# Side-chain replacements in a nanobody against a DUF2007 protein

The target is a bacterial DUF2007 domain-containing protein.

Target sequence: MKNHTLVLCESKIIISGLSLLLKENGFTPIVKSGTIPGYDLTLDMDELYVDNEDLESSKKYVEVYKQQIEKKD

Starting nanobody, numbered sequentially along the chain: QVQLQESGGGLVQPGGSLRLSCSASGSSVSDYAMGWYRQALGKQRELVANILTTGNTMYIDSVKGRFTISRDNAKNMVYLQMNSLKPEDTAVYFCNARDTSNPYASESKQYWGQGTQVTVSS

Modelled complex:
């Protein structure tokens, strides 16, 4: 039975960029949008999942990407 | 299935600090995406911060740099440290646990606490 891990919850733009980065490096991330109960319309948050089998190998890409978005002003 | 109970709310002056606690039972907090939501009078409930099973955290822009979410797996607790509080932070704060193991489900299973009132009086 395959399971997934939610690795990042951010804006649509940020999640789209991470999804593309992971796909370019051979992963198959899943993006889930607009489904969090209690969602505030001022918060446009998407969620990015990876397969548990890919969690460790994708980790460096996720961490580097997070550092890049944290430097953005 | 997890049961959640918040504590630590109260009345505080602007610029003050509070730490909210969420005690979990029935399941480990490490198995869920844990979050804090708030609901001000007459407004819809909004996400404030979450901490994913990986330990990754997210904050809404209005609380970045002031609020810190953390998790203590040994005590089965989640915390929200709130510093530099402002009147606009006044709300009932809710702890949330969300099962994120199946991204294909149309709805994630969620569990909520009863809420704790935070009032920042100017």
């Amino acid at each position: 039975m395959k399971n997934h891990t939610l690795v990042l919850c951010e804006s649509k733009i940020i999640i789209s960029g991470l999804s593309l980065l992971l796909k370019e490096n051979g992963f198959t991330p899943i993006v889930k949008s607009g489904t969090i109960p209690g969602y505030d319309l001022t918060l446009d948050m998407d969620e990015l999942y990876v397969d548990n089998e890919d969690l460790e190998s994708s980790k460096k890409y996720v961490e580097v990407y997070k550092q890049q978005i944290e430097k953005k002003d | 299935q997890v049961q959640l109970q918040e504590s630590g709310g109260g009345l505080v002056q602007p610029g003050g600090s509070l730490r909210l606690s969420c005690s979990a039972s029935g399941s480990s907090v490490s198995d869920y995406a844990m979050g804090w939501y708030r609901q001000a009078l007459g407004k819809q409930r909004e996400l404030v911060a979450n901490i994913l099973t990986t330990g990754n955290t997210m904050y809404i822009d209005s609380v970045k740099g002031r609020f810190t979410i953390s998790r203590d797996n040994a005590k089965n607790m989640v915390y929200l440290q709130m510093n530099s509080l402002k009147p606009e932070d006044t709300a009932v704060y809710f702890c949330n646990a969300r099962d994120t193991s199946n991204p294909y489900a149309s709805e994630s299973k969620q569990y909520w606490g009863q809420g704790t009132q935070v009032t920042v009086s100017s």

Every structure and outcome here comes from computation, with no experimental measurement behind it.

## Mutant 1

Thr100Pro + Pro103Val + Ser108Gly, all in CDR3, is far inferior by the score to the starting design, which remains the incumbent. Originally, Thr100 rests on target Leu6, Pro103 sits against target His4, Ile30 and Tyr49, and Ser108 grazes target Lys32. The mutant cannot be placed reliably. Moving a rigid proline and adding a flexible glycine may reshape the loop.

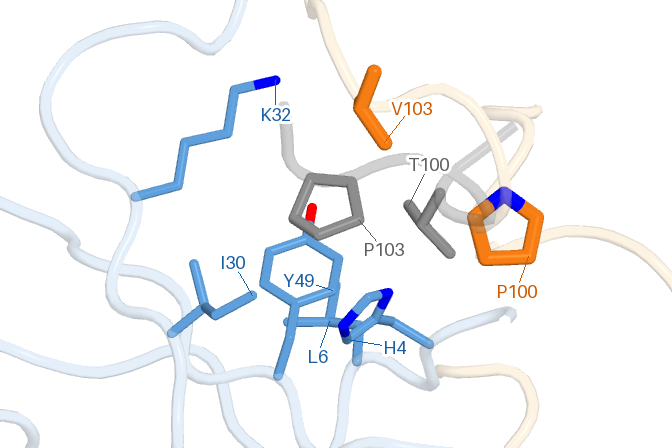
Pro103Val and Thr100Pro overlaid on the earlier pose near target Leu6, Ile30 and Tyr49, with old side chains gray, new ones orange and target residues blue. Throughout, dashed lines are the polar contacts of just the one model drawn; the discussion ignores those that don't recur across predictions.

## Mutant 2

By the score, Asn56Gln + Pro103Lys is far inferior. In the incumbent, CDR2's Asn56 hydrogen-bonds to the target's Val7 backbone and helical Lys66. No dependable pose emerges for the mutant. Glutamine may be too long for those bonds, while lysine brings charge to a largely nonpolar patch.

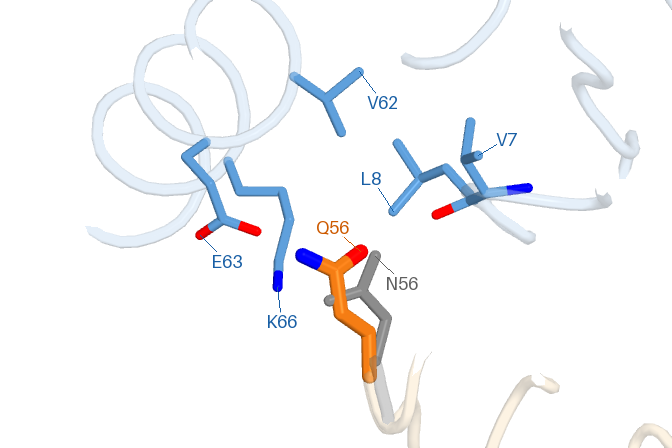
Asn56Gln overlaid on the earlier pose near target Val7 and Lys66.

## Mutant 3

Thr54Leu + Pro103Thr + Tyr104Val also proves far inferior. CDR2's Thr54 normally touches target Val7, and Tyr104 joins Pro103 against target Ile30. Losing both CDR3 rings could weaken that packing, but the mutant's placement is too uncertain to tell.

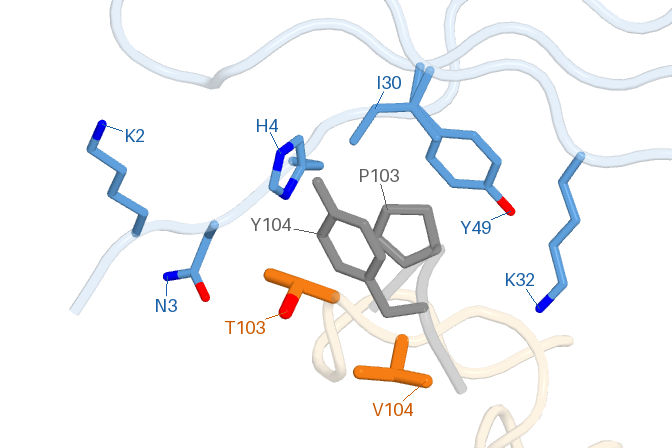
Pro103Thr and Tyr104Val overlaid on the earlier pose near target His4, Ile30 and Tyr49.

## Mutant 4

The score rates Arg98Lys + Ser101Asp far inferior. In the incumbent's CDR3, Arg98 forms a salt bridge with target Glu47, and Ser101 brushes target His4. The mutant has no trustworthy pose. Lysine keeps the charge but lacks arginine's reach and broad hydrogen-bonding group, though the aspartate could equally be responsible.

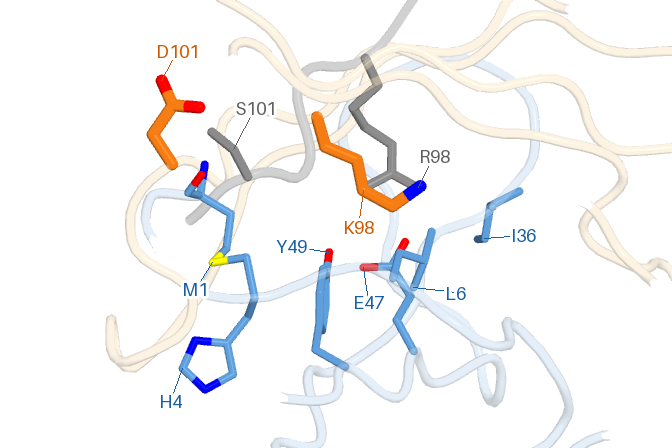
Arg98Lys and Ser101Asp near target His4 and Glu47.

## Mutant 5

Met58Ile + Tyr104Leu + Ala105Trp comes out far inferior, with no reliable placement. CDR2's Met58 originally lies against target Cys9 and Met45, while Ala105's backbone hydrogen-bonds to target Lys32. Tryptophan might crowd that close approach, and the other replacements reshape existing hydrophobic contacts.

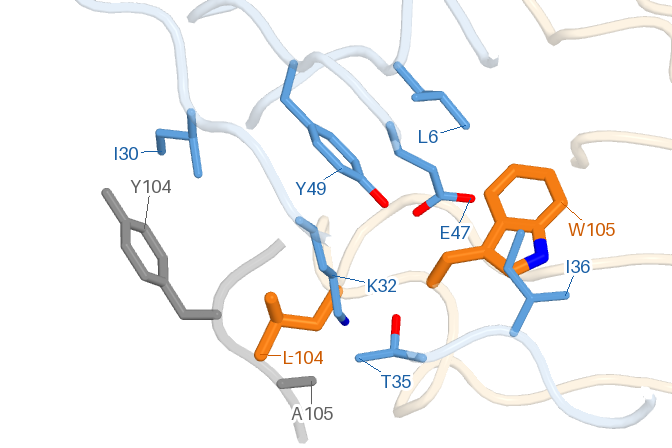
Tyr104Leu and Ala105Trp overlaid on the earlier pose near target Ile30 and Lys32.

## Mutant 6

With Leu52His + Tyr104Asn + Gln110Leu, the design is far inferior by the score. The incumbent's Leu52, in CDR2, covers the target strand at Leu6, Val7 and Leu8, and CDR3's Gln110 meets target Pro37. Polar groups at 52 and 104 plausibly suit their hydrophobic partners poorly, although no credible pose confirms this.

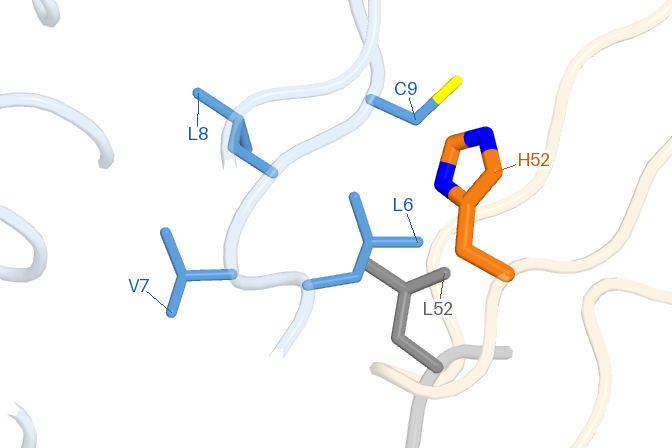
Leu52His beside target Leu6, Val7 and Leu8.

## Mutant 7

Asn50Tyr + Thr100Phe + Pro103Val scores as far inferior. CDR2's Asn50 only skims target Cys9, and Thr100 already reaches target Leu6. The new aromatic rings may not fit, and Pro103 is lost again. The mutant's position is unresolved, leaving these explanations open.

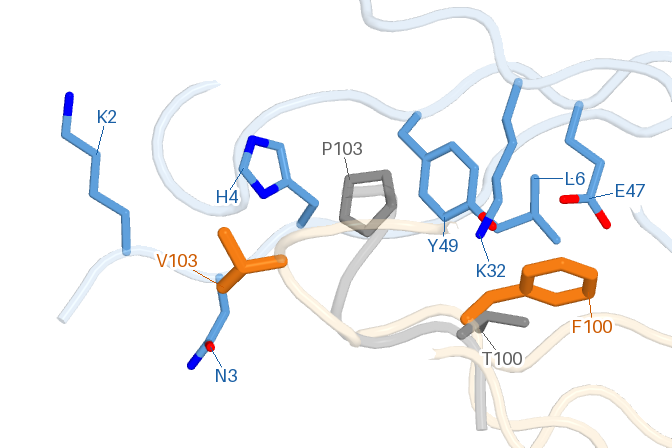
Pro103Val and Thr100Phe overlaid on the earlier pose near target His4, Leu6 and Tyr49.

## Mutant 8

Arg98Tyr + Thr100Lys + Pro103Phe is far inferior too, and yields no convincing pose. It removes the charge paired with target Glu47, puts a charge where threonine met target Leu6, and swaps the compact proline for a larger ring. Any of these could disrupt CDR3's fit.

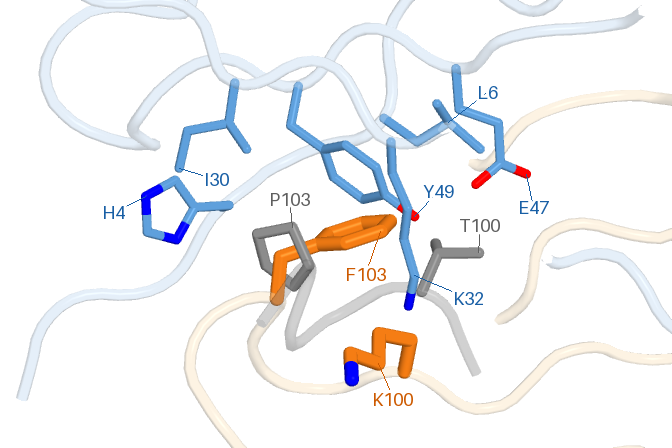
Pro103Phe and Thr100Lys overlaid on the earlier pose near target Leu6, Ile30 and Tyr49.

## Mutant 9

For Arg98Leu + Tyr104Lys + Ala105Asp, the score is far inferior, so the starting design stays. Leucine cannot form a salt bridge with target Glu47, and lysine seems a poorer partner than tyrosine for target Ile30. Aspartate might pair with target Lys32, but there is no dependable pose to inspect.

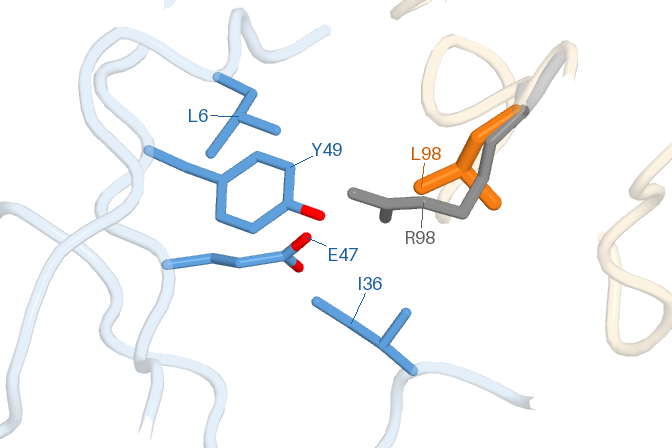
Arg98Leu overlaid on the earlier pose near target Glu47.

## Mutant 10

Asn56Asp + Gln110Pro is superior by the score and becomes the incumbent. Asp56 trades asparagine's hydrogen bonds for a salt bridge with target Lys66, despite lying near the similarly charged target Glu63. Pro110 meets target Tyr39 instead of Pro37, and framework Trp112 gains contact with target Leu41. The charge pair, the new loop packing or both could explain the gain.

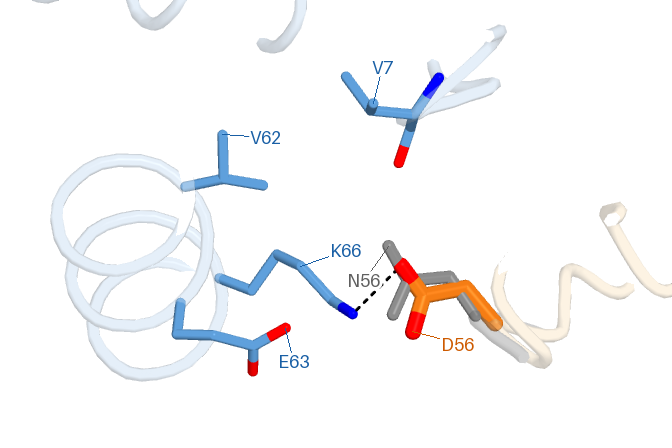
Asn56Asp near target Val7, Glu63 and Lys66.

## Mutant 11

Against this incumbent, Asp56Tyr + Asp99Glu + Pro103Met is far inferior and cannot be positioned with confidence. Tyrosine forfeits the salt bridge to target Lys66, and glutamate lengthens the CDR3 side chain paired with target Lys2. Methionine displaces a proline that both packs against the target's strands and hydrogen-bonds through its backbone to target Lys32.

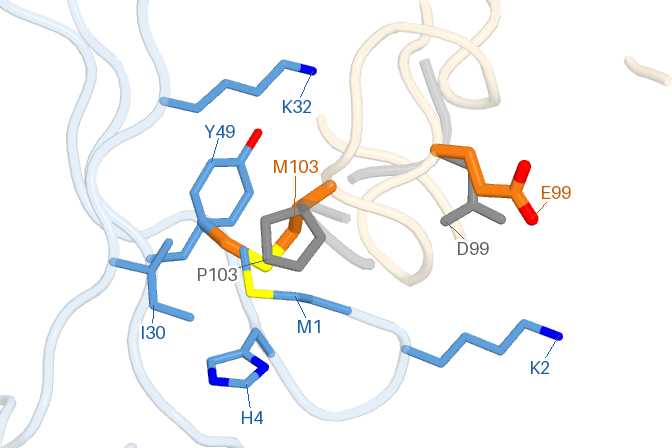
Pro103Met and Asp99Glu near target Lys2, Ile30 and Lys32.

## Mutant 12

Leu52Trp alone is inferior by the score. Tryptophan keeps target Leu6, exchanges Val7 and Leu8 for Cys9, Ile36 and Met45, and hydrogen-bonds to target Glu47. However, the nanobody shifts. Asp56 gains a hydrogen bond to the target's Cys9 backbone but loses its salt bridge, while Met58 leaves target Cys9 and Thr100 leaves target Leu6. The large ring seems to win its contacts at its neighbors' expense.

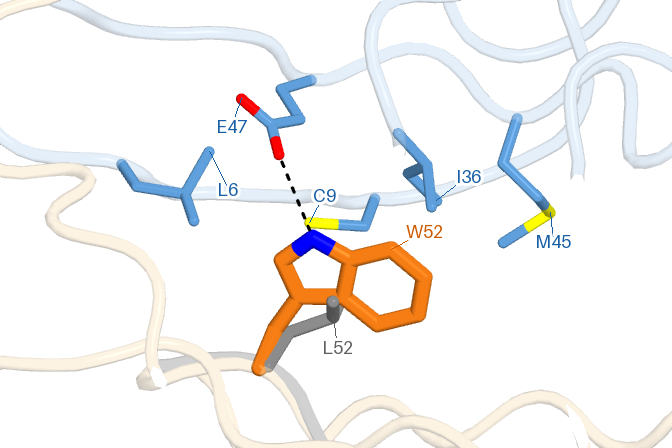
Leu52Trp near target Leu6, Met45 and Glu47, with the old binder overlaid on the new pose.

## Mutant 13

The score finds Met58Tyr superior, making it the incumbent. Tyrosine retains target Cys9 and Met45 and also reaches Glu10, suggesting room for a broad ring here. Binder Leu52 picks up target Cys9, and framework Arg45 hydrogen-bonds to target Tyr39. Meanwhile, Pro110 moves from target Tyr39 to Pro37, and Trp112 leaves target Leu41.

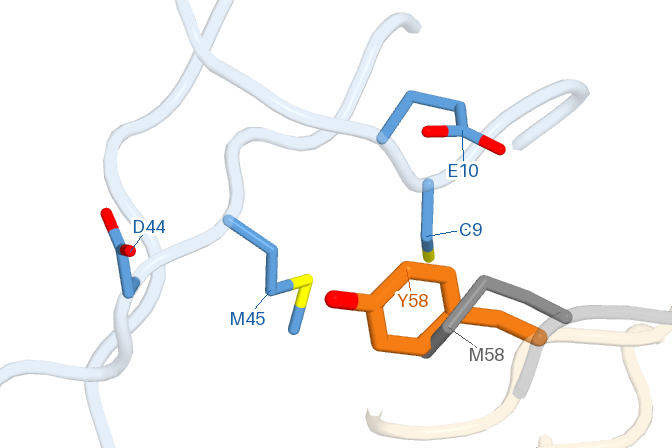
Met58Tyr beside target Cys9, Glu10 and Met45.

## Mutant 14

Val29Ile, in CDR1, is inferior by the score and is dropped. Neither side chain touches the target consistently, so the contacts offer no explanation.

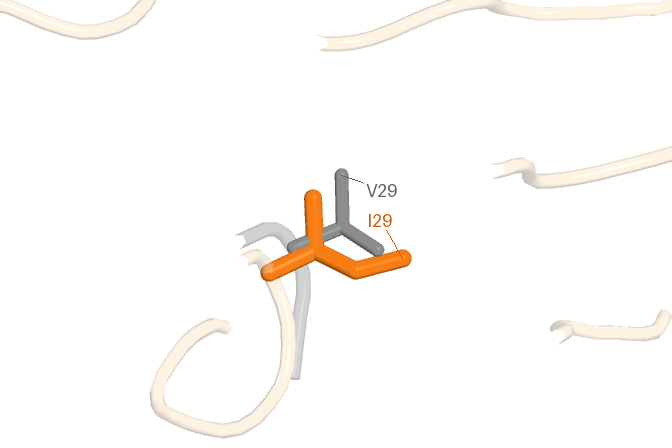
Val29Ile, with no target residue close enough to draw.

## Mutant 15

Thr53Asn + Asp56Gln + Asn102Leu turns out far inferior, without a reliable pose. CDR2's Thr53 has only glancing contact with target Thr5, but glutamine removes the charge facing target Lys66. In CDR3, leucine's side chain cannot reproduce Asn102's hydrogen bond to the target's Met1 backbone. These polar losses are plausible causes.

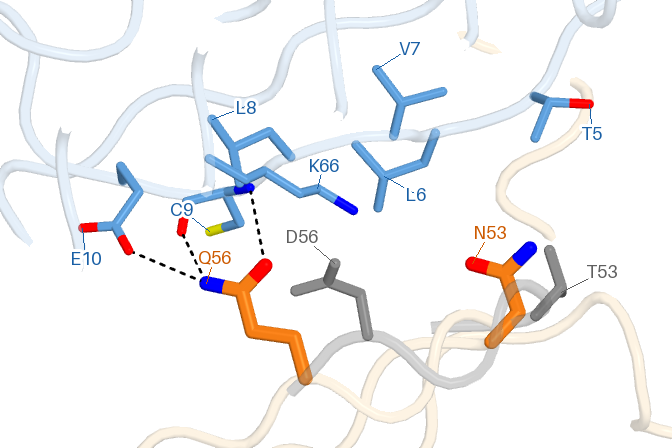
Asp56Gln and Thr53Asn near target Thr5 and Lys66.

## Mutant 16

Ser28Thr + Ser106Arg + Ser108Asp is superior by the score and takes over as the incumbent. Of these CDR1 and CDR3 serines, only Ser108 even grazed the target, at Pro37, and no replacement makes a lasting contact. Elsewhere, binder Tyr37, Asn96 and Trp112 gain packing against target Pro37, while Arg45 and Trp112 lose target Tyr39. The benefit may be indirect, perhaps through CDR3's shape, and cannot be assigned to one replacement.

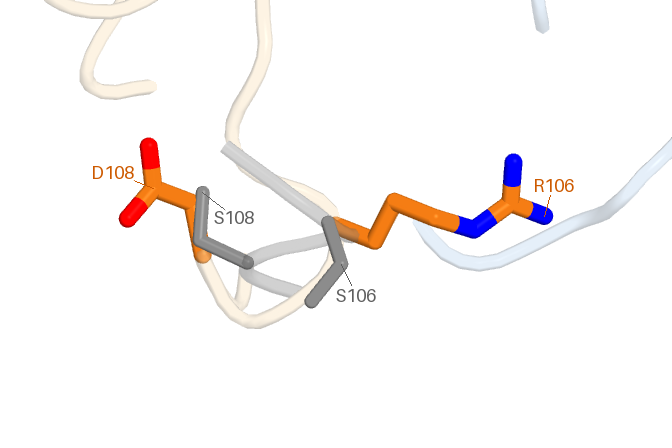
Ser108Asp and Ser106Arg, with no target residue close enough to draw.

## Mutant 17

Leu52Ile + Thr54Leu is inferior by the score, so the incumbent stands. Ile52 keeps target Leu6 and Val7 but loses Leu8 and Cys9, while Leu54 adds target Thr5 to its Val7 contact. Framework Leu47 gains target Met45, and Tyr58 hydrogen-bonds to the target's Asp44 backbone. These additions apparently fail to offset the thinner coverage at 52, though neither replacement is tested alone here.

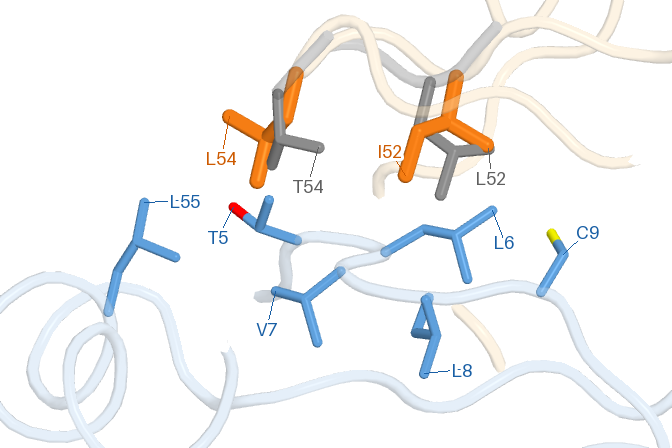
Leu52Ile and Thr54Leu along the target strand from Thr5 to Cys9.

## What this target wants from a binder

The best design is mutant 16, carrying Ser28Thr + Asn56Asp + Met58Tyr + Ser106Arg + Ser108Asp + Gln110Pro. It is far superior to the start by the score, and its interface is predicted with confidence.

Final sequence: QVQLQESGGGLVQPGGSLRLSCSASGSTVSDYAMGWYRQALGKQRELVANILTTGDTYYIDSVKGRFTISRDNAKNMVYLQMNSLKPEDTAVYFCNARDTSNPYAREDKPYWGQGTQVTVSS

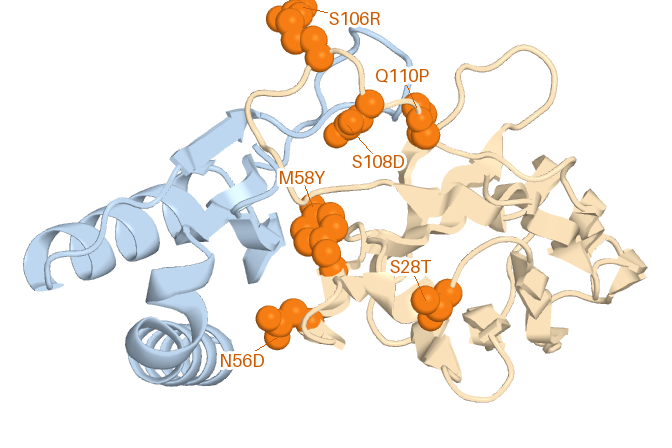
The final complex, with the target pale blue, the binder pale orange and side chains that differ from the start as orange spheres.

The predictions favor a CDR2 that covers the target strand from Leu6 to Glu10, with a medium-sized hydrophobic leucine at 52, a small threonine at 54 and an aromatic tyrosine at 58. Around this packing, they favor complementary charges: binder Asp56 with target Lys66, Arg98 with target Glu47, and Asp99 with target Lys2.

In CDR3, the favored design keeps Thr100 on target Leu6, polar Ser101 and Asn102 along the target's N-terminus, and the rings of Pro103 and Tyr104 against target Ile30. Binder Tyr37, Asn96, Pro110 and Trp112 pack around the target's Pro37 loop.

The predictions argue against tryptophan at 52, isoleucine at 29, and combinations that remove Arg98, Pro103 or Tyr104. Those CDR3 residues were only ever replaced alongside others, so their individual importance remains an inference.